# Interface substitutions in a minibinder against a stress-response A/B barrel protein

Target, a stress-response A/B barrel domain-containing protein from leotiomyceta: MAPITRVTMIKLREEDIDMALKGFETFAKTQTKEGKPYILSMEAGPARGSVRDQGYTFVTKSVFTCVDDQKFYEDKCPAHQEYKTFLKENTSGVSGLISVNFEPSCSFSI

Starting minibinder, 64 residues: SEEEVIRLLEEAKKEMSSDAFAELMKEMKEAVKRIIKESAGMSERARRRRILEKLRSLIHLAML

Folding the sequences together gives this model.
């Protein structure tokens, strides 16, 4: 099975970023599939800012074992649905979003 | 803009399951009703802008 990496960039207002991080931490701690954590790696943070960022202010990266787990994340994961609700209720909203899924063809780590 | 929201909604329809899209549509309708109720003192132009901003946000979040 081939792992899937999902990168999401979001246009949130600066004042909403800390709240989005708080919600993401809850999501990371509560995500399960059939009673077990299933997302291999989860990271999130504010964009550091650059002339090329096109206004995106918040970025997440999540790694899944396979495409089926990535689809479960999108369609059925209760913690993910709760995170969406958290953002709707605790921020002024999202004015832009880009998500990319890919199979890493090249990986390196120290 | 209204054109941008329509385009986003069409993209969401193509990418989401029919059940998820129906839930999004329900949520959008409820949001519009709430804004109309809460914005009785606003100009029509300001109300429309608030509605479009909310709908854009809901569509993006549905695809998060």
């Amino acid at each position: 099975m081939a792992p899937i990496t999902r990168v999401t960039m979001i246009k949130l207002r600066e004042e909403d970023i800390d709240m989005a991080l708080k919600g993401f931490e809850t999501f990371a701690k509560t995500q399960t599939k059939e009673g077990k954590p299933y997302i291999l790696s989860m990271e999130a943070g504010p964009a550091r800012g650059s002339v090329r960022d096109q206004g995106y202010t918040f970025v997440t990266k999540s790694v899944f074992t396979c495409v089926d787990d990535q689809k479960f994340y999108e369609d059925k994961c209760p913690a993910h649905q709760e995170y969406k609700t958290f953002l709707k209720e605790n921020t002024s909203g999202v004015s832009g979003l880009i998500s990319v899924n890919f199979e890493p063809s090249c990986s390196f780590s120290i | 803009s209204e054109e941008e929201v329509i385009r986003l909604l069409e993209e969401a329809k193509k990418e989401m399951s029919s059940d998820a899209f129906a839930e999004l549509m329900k949520e959008m309708k409820e949001a519009v009703k709430r804004i109309i109720k809460e914005s009785a003192g606003m100009s029509e132009r300001a109300r429309r802008r608030r509605i479009l901003e909310k709908l854009r946000s809901l569509i993006h979040l549905a695809m998060l």

The target site combines a helical side (His80, Tyr83, Lys84, Leu87, Lys88), a loop (Gly93, Val94) and strand residues (Arg6, Ile10, Ser95, Gly96, Leu97). The starting binder meets it with Arg56, Ser57, Leu58, His60, Leu61 and Ala62 of helix 3, the terminal Leu64, and Glu27 of helix 2. All structures and binding outcomes here come from computation, and none from measurement.

## Helix 3 and the binder's C-terminus

Round 1 introduces R56H+L58N, which the calculation disfavors relative to the starting design. His56 still rests against target Ser95, but Asn58 only grazes target Lys88. A short polar amide may cover the hydrocarbon stem of that lysine less well than leucine does.

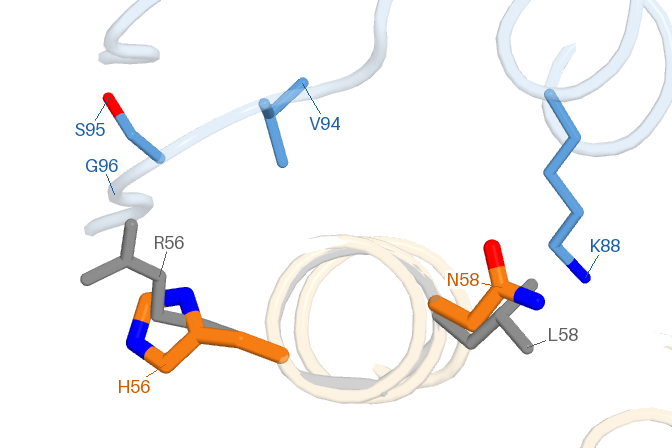
R56H+L58N, with old side chains in gray, new ones in orange, and target Lys88, Val94, Ser95 and Gly96 in blue. The close-ups each come from a single predicted structure, whose polar contacts are dashed; the text goes by what most predictions agree on, which may be fewer bonds.

In round 2, L61I+L64M is favored by the calculation and becomes the running best. Ile61 keeps leucine's contacts with target Leu87, Lys88 and Val94 and adds Lys84. Met64 still lies against target Ile10 and Leu97, trades Tyr83 and Lys84 for Leu87, and retains the backbone hydrogen bond to Arg6 but not His80. The two side chains may share this nonpolar surface better, though neither can be credited alone.

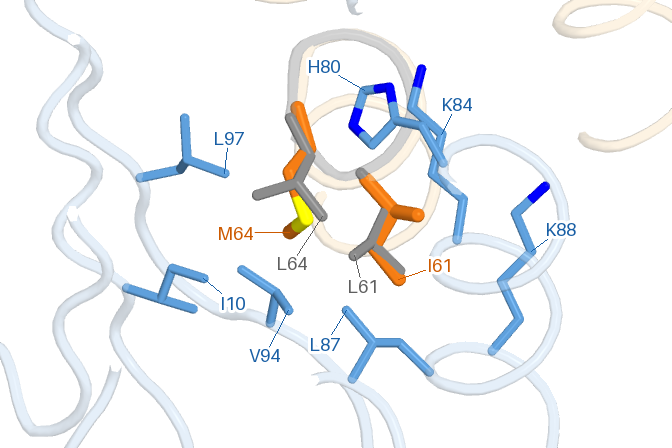
L61I+L64M among target Ile10, Lys84, Leu87, Lys88, Val94 and Leu97.

Round 3, I61M+A62V, is expected to give a much weaker binder. Met61 reaches target Gly93 but leaves Lys84, while Val62 preserves the backbone hydrogen bond to that lysine. Either the loss of isoleucine's branched shape or the added bulk at position 62 could be responsible.

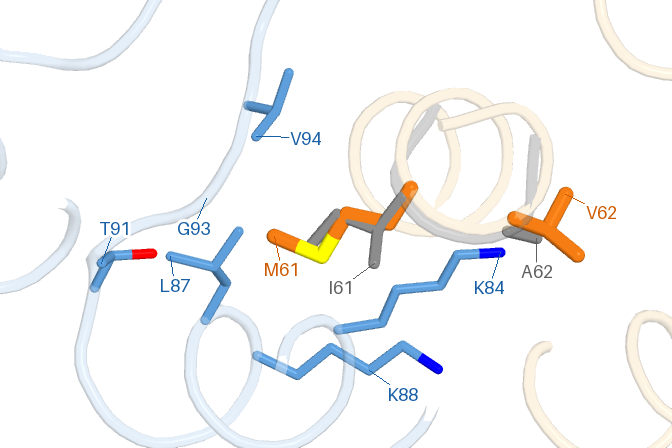
I61M+A62V beside target Lys84, Leu87, Lys88, Gly93 and Val94.

E27Y+R56Q, in round 4, is disfavored. Tyr27 touches target Lys88 but cannot replace glutamate's salt bridge, and Gln56 gives up target Ser95 for a glancing contact with Val94. The missing charge pair is a plausible cost.

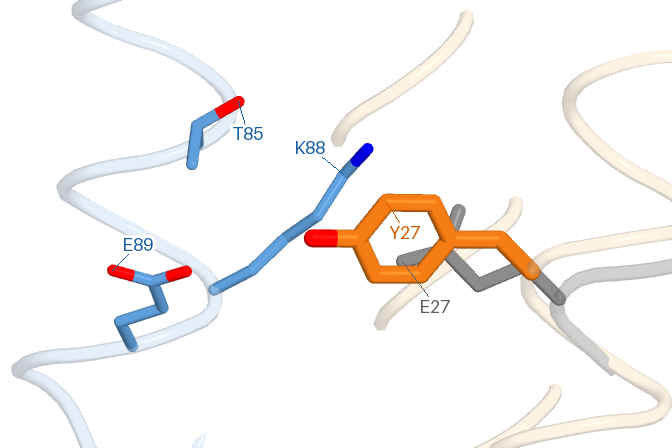
E27Y near target Thr85, Lys88 and Glu89.

Round 5 tests R56Q+M63S and leaves predicted binding about the same, so neither substitution is kept. Gln56 only brushes target Val94 and Ser95, and binder position 63 stays marginal to the interface. This tolerance points to E27Y as the likelier liability in round 4.

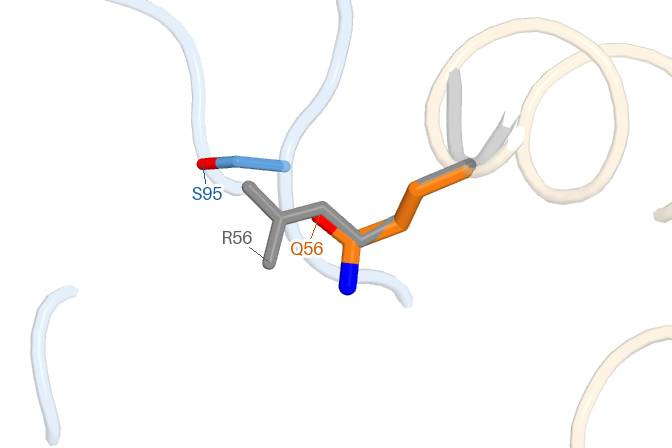
R56Q beside target Ser95.

With A62S+M64Q, round 6 is expected to yield a weaker binder. Ser62 keeps the backbone bond to target Lys84. Gln64 gains a backbone bond to target His80 but loses Ile10 and Leu87, suggesting that the extra bond does not repay the lost nonpolar contact.

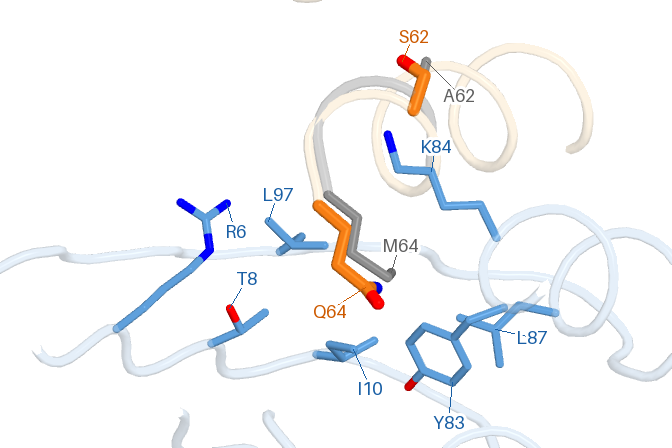
A62S+M64Q with target Arg6, Ile10, Lys84, Leu87 and Leu97.

## Contacts with the target's helix and loop

In round 7, S57A+I61V is strongly disfavored. Ala57 lacks serine's hydroxyl and loses the hydrogen bond to the backbone of target Val94, while the shorter Val61 no longer reaches target Leu87. Binder Arg56 and Met64 also lose their packing with target Ser95 and Leu97, respectively, so the whole helix may sit less snugly.

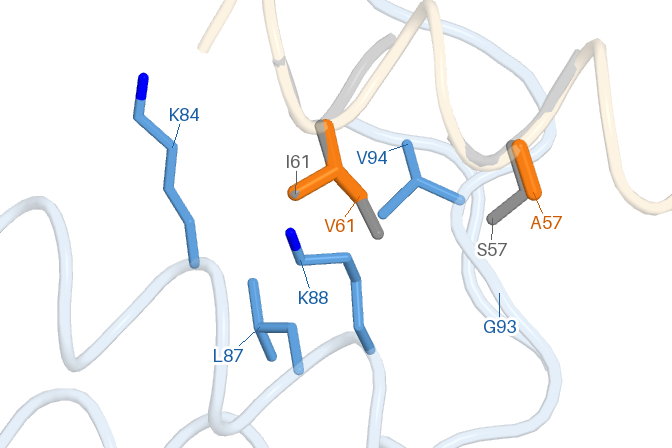
S57A+I61V facing target Lys84, Leu87, Lys88, Gly93 and Val94.

Round 8 combines L58Y+I61M, and a much weaker binder is expected. Tyr58 stays against target Lys88, but binder Glu27 stops packing there. Met61 again exchanges target Lys84 for Gly93, as in round 3.

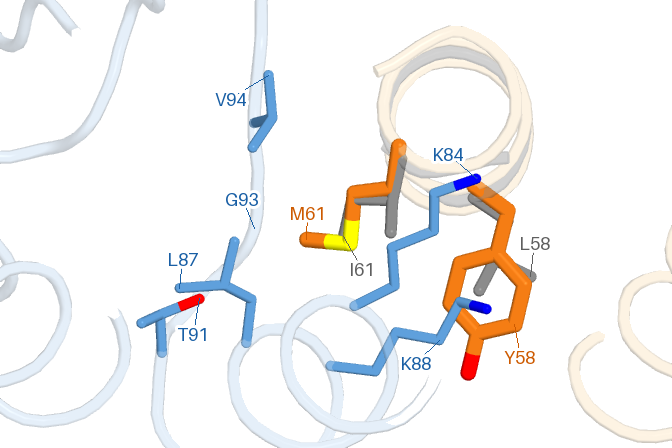
L58Y+I61M with target Lys84, Leu87, Lys88, Gly93 and Val94.

L58M+A62L, in round 9, is heavily disfavored by the calculation. Met58 makes no lasting target contact, and binder Glu27 loses its packing against target Lys88. Leu62 keeps the backbone bond to target Lys84. Poorer coverage of Lys88 may contribute, although a cost from enlarging Ala62 cannot be excluded.

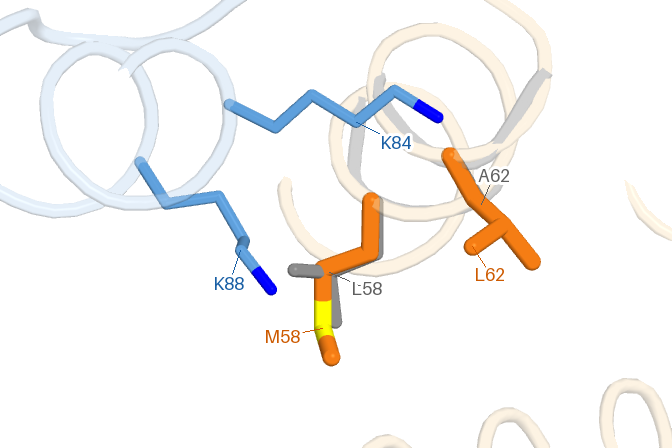
L58M+A62L beside target Lys84 and Lys88.

Round 10 makes S57V+H60V, which is expected to bind far more weakly. Val57 loses target Gly93 and the hydrogen bond to Val94, and Val60 loses target Gly96. Binder Ile61 also parts from target Val94, and binder Met64 from Leu97. Valine has no hydroxyl and is a modest helix former, and both traits could matter here.

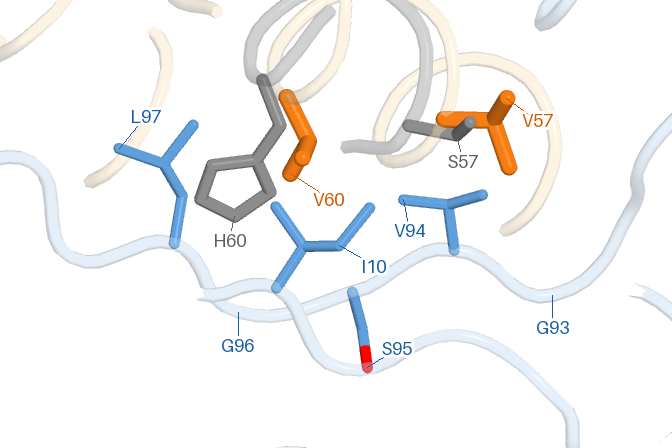
S57V+H60V against target Ile10 and the stretch from Gly93 to Leu97.

For S57Y+M64Q, round 11 predicts a much weaker binder. The complex cannot be placed reliably, so contacts offer no explanation. Because M64Q accompanies a smaller penalty in round 6, a bulky tyrosine beside the target loop is the main suspect.

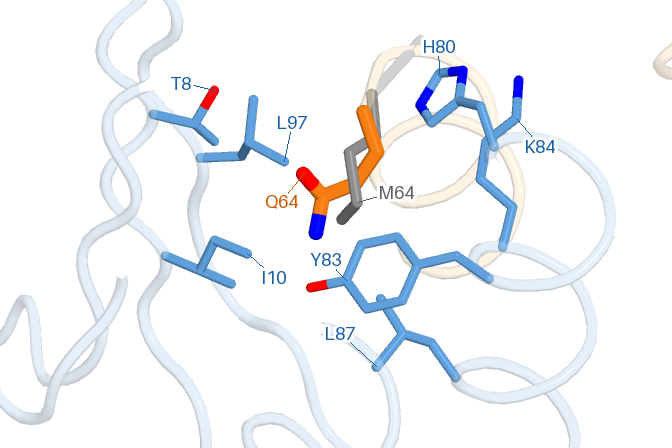
M64Q with target Ile10, His80, Tyr83, Lys84, Leu87 and Leu97.

Round 12 brings E27D+M64Q, and the calculation disfavors it. The shorter Asp27 holds the salt bridge to target Lys88 but no longer packs against it. Gln64 regains the backbone bond to target His80 and touches Ile10, but loses Leu87 and Leu97. Glutamine again appears to cover this hydrophobic patch less fully than methionine.

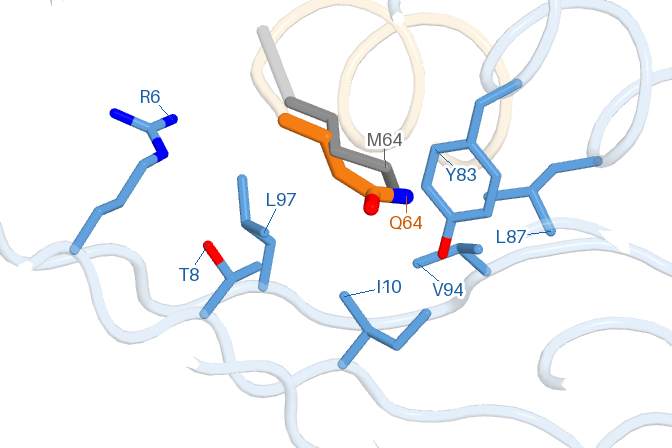
M64Q near target Arg6, Ile10, Tyr83, Leu87 and Leu97.

## The target's strand, its helical side and the binder's periphery

In round 13, E44R+H60L is expected to give a stronger binder, and both substitutions join the running best. Binder position 44, earlier in helix 3, has no persistent target contact before or after. Leu60 keeps histidine's contacts with target Val94, Gly96 and Leu97 and adds Ser95, where binder Arg56 stops packing but makes a backbone-directed hydrogen bond. Leucine's fit along the strand is the likelier cause, although the charge reversal is not tested separately.

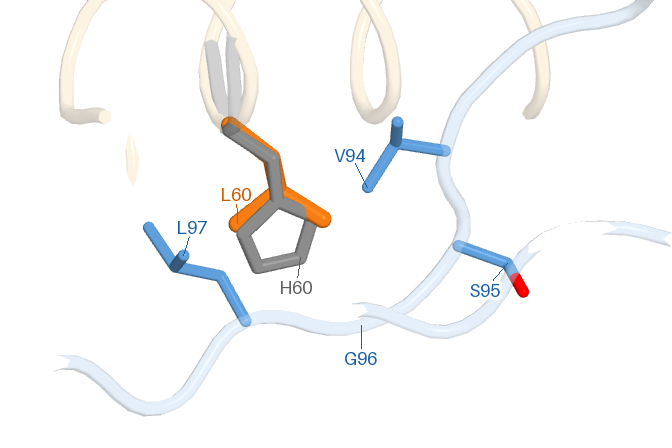
H60L along target Val94, Ser95, Gly96 and Leu97.

Round 14, E27K+L58A, is disfavored against this new running best. Both positions disengage from target Lys88, presumably because Lys27 carries a like charge and Ala58 is too short. Binder Arg56 settles against target Ser95 again, without offsetting the loss.

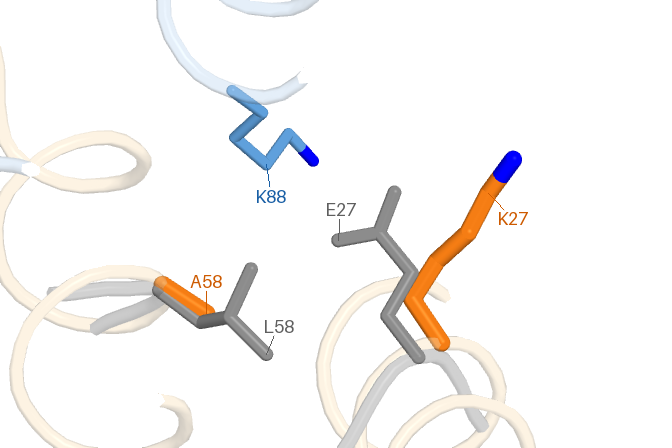
E27K+L58A around target Lys88.

M25V+R56A makes little difference to the calculation in round 15 and is not retained. Binder position 25, in helix 2, has no stable target contact with either side chain. Ala56 forfeits the hydrogen bond to the backbone of target Ser95, which therefore seems dispensable.

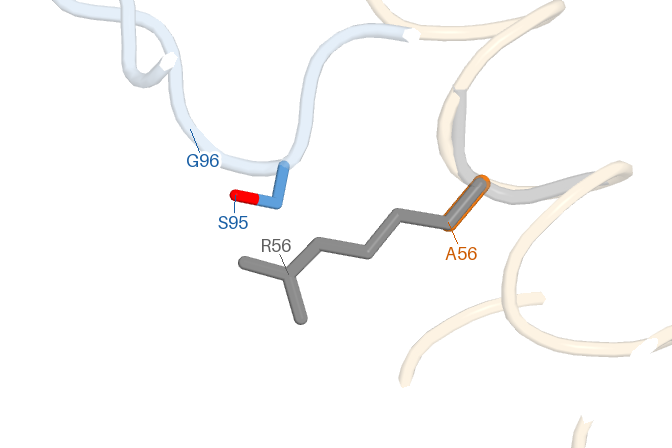
R56A near target Ser95 and Gly96.

Round 16 applies E27D+L60S, with weaker binding expected. Asp27 maintains the salt bridge to target Lys88, but Ser60 touches only target Val94. Binder Met64 loses target Leu97, although binder Arg56 recovers its packing with Ser95. A small polar residue at position 60 probably leaves too much of the strand uncovered.

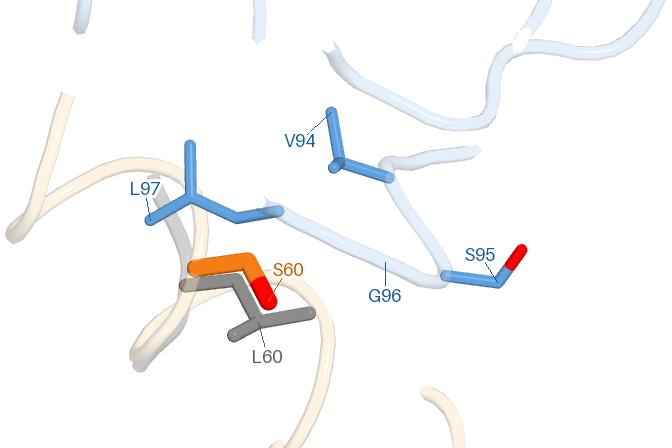
L60S beside target Val94, Ser95, Gly96 and Leu97.

In round 17, E27M+I61M is strongly disfavored. Met27 replaces the salt bridge to target Lys88 with nonpolar contact, Met61 loses target Lys84, and binder Ser57 slips from target Gly93. All three Met61 designs lose that Lys84 contact and carry large penalties, which implicates the substitution without isolating it.

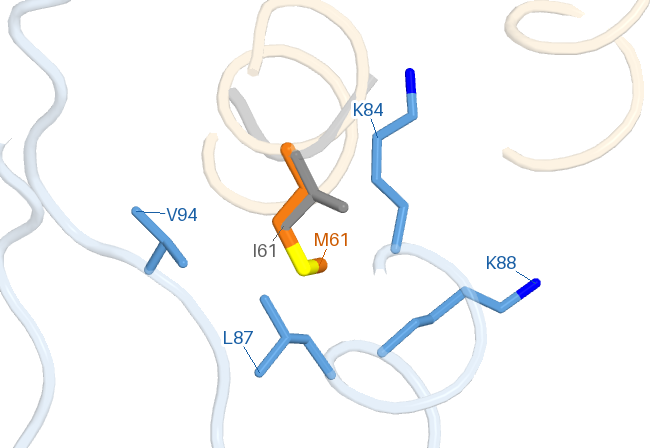
I61M among target Lys84, Leu87, Lys88 and Val94.

The round 18 design, R56H+L60E, is expected to be a weaker binder. His56 preserves the hydrogen bond to the backbone of target Ser95. Glu60 keeps target Gly96 and Leu97 but loses Val94 and Ser95, and binder Met64 leaves target Ile10. A carboxylate probably suits this largely nonpolar surface less well than leucine.

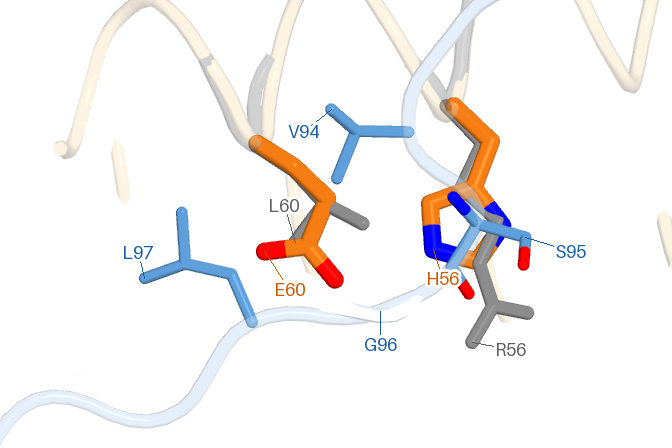
R56H+L60E along target Val94, Ser95, Gly96 and Leu97.

Round 19 introduces E4R+E11I, which is neither favored nor disfavored, and the running best stands. Both positions lie in binder helix 1 and form no lasting target contact before or after, consistent with the neutral result.

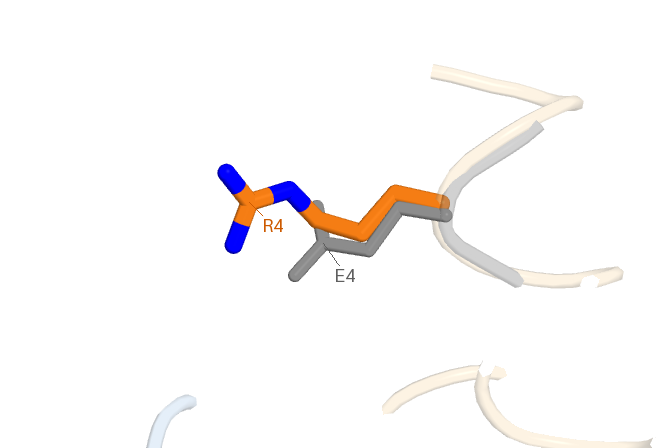
E4R on the binder, with no target residue close enough to draw.

## The interface as a whole

The overall best design comes from round 13, carries E44R+H60L+L61I+L64M, and is expected to be a stronger binder than the start, with a confidently predicted interface.

Its sequence: SEEEVIRLLEEAKKEMSSDAFAELMKEMKEAVKRIIKESAGMSRRARRRRILEKLRSLILIAMM

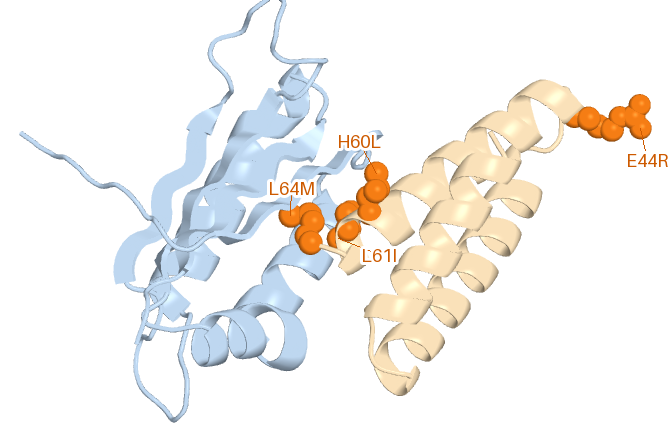
The final complex, with the target in pale blue, the binder in pale orange and side chains that differ from the start as orange spheres.

The predictions favor a hydrophobic cluster at binder positions 60, 61 and 64. Leucine at 60 covers target Val94 through Leu97, and isoleucine at 61 spans target Lys84, Leu87, Lys88 and Val94. Methionine at 64 lies against target Ile10, Leu87 and Leu97, and in the final model its backbone bonds to both Arg6 and His80.

Around this cluster, they favor a small hydrogen-bonding serine at 57 for the backbone of target Val94, with glutamate at 27 and leucine at 58 engaging the charge and stem of target Lys88. No design that enlarges binder Ala62 is favored. Binder positions 4, 11, 25, 56 and 63 appear tolerant.

The calculation disfavors designs that remove the negative charge at 27, replace Ser57 or Leu58, or place valine, serine or glutamate at 60, methionine or valine at 61, or glutamine at 64. Because all substitutions come in pairs, these single-position preferences remain inferences.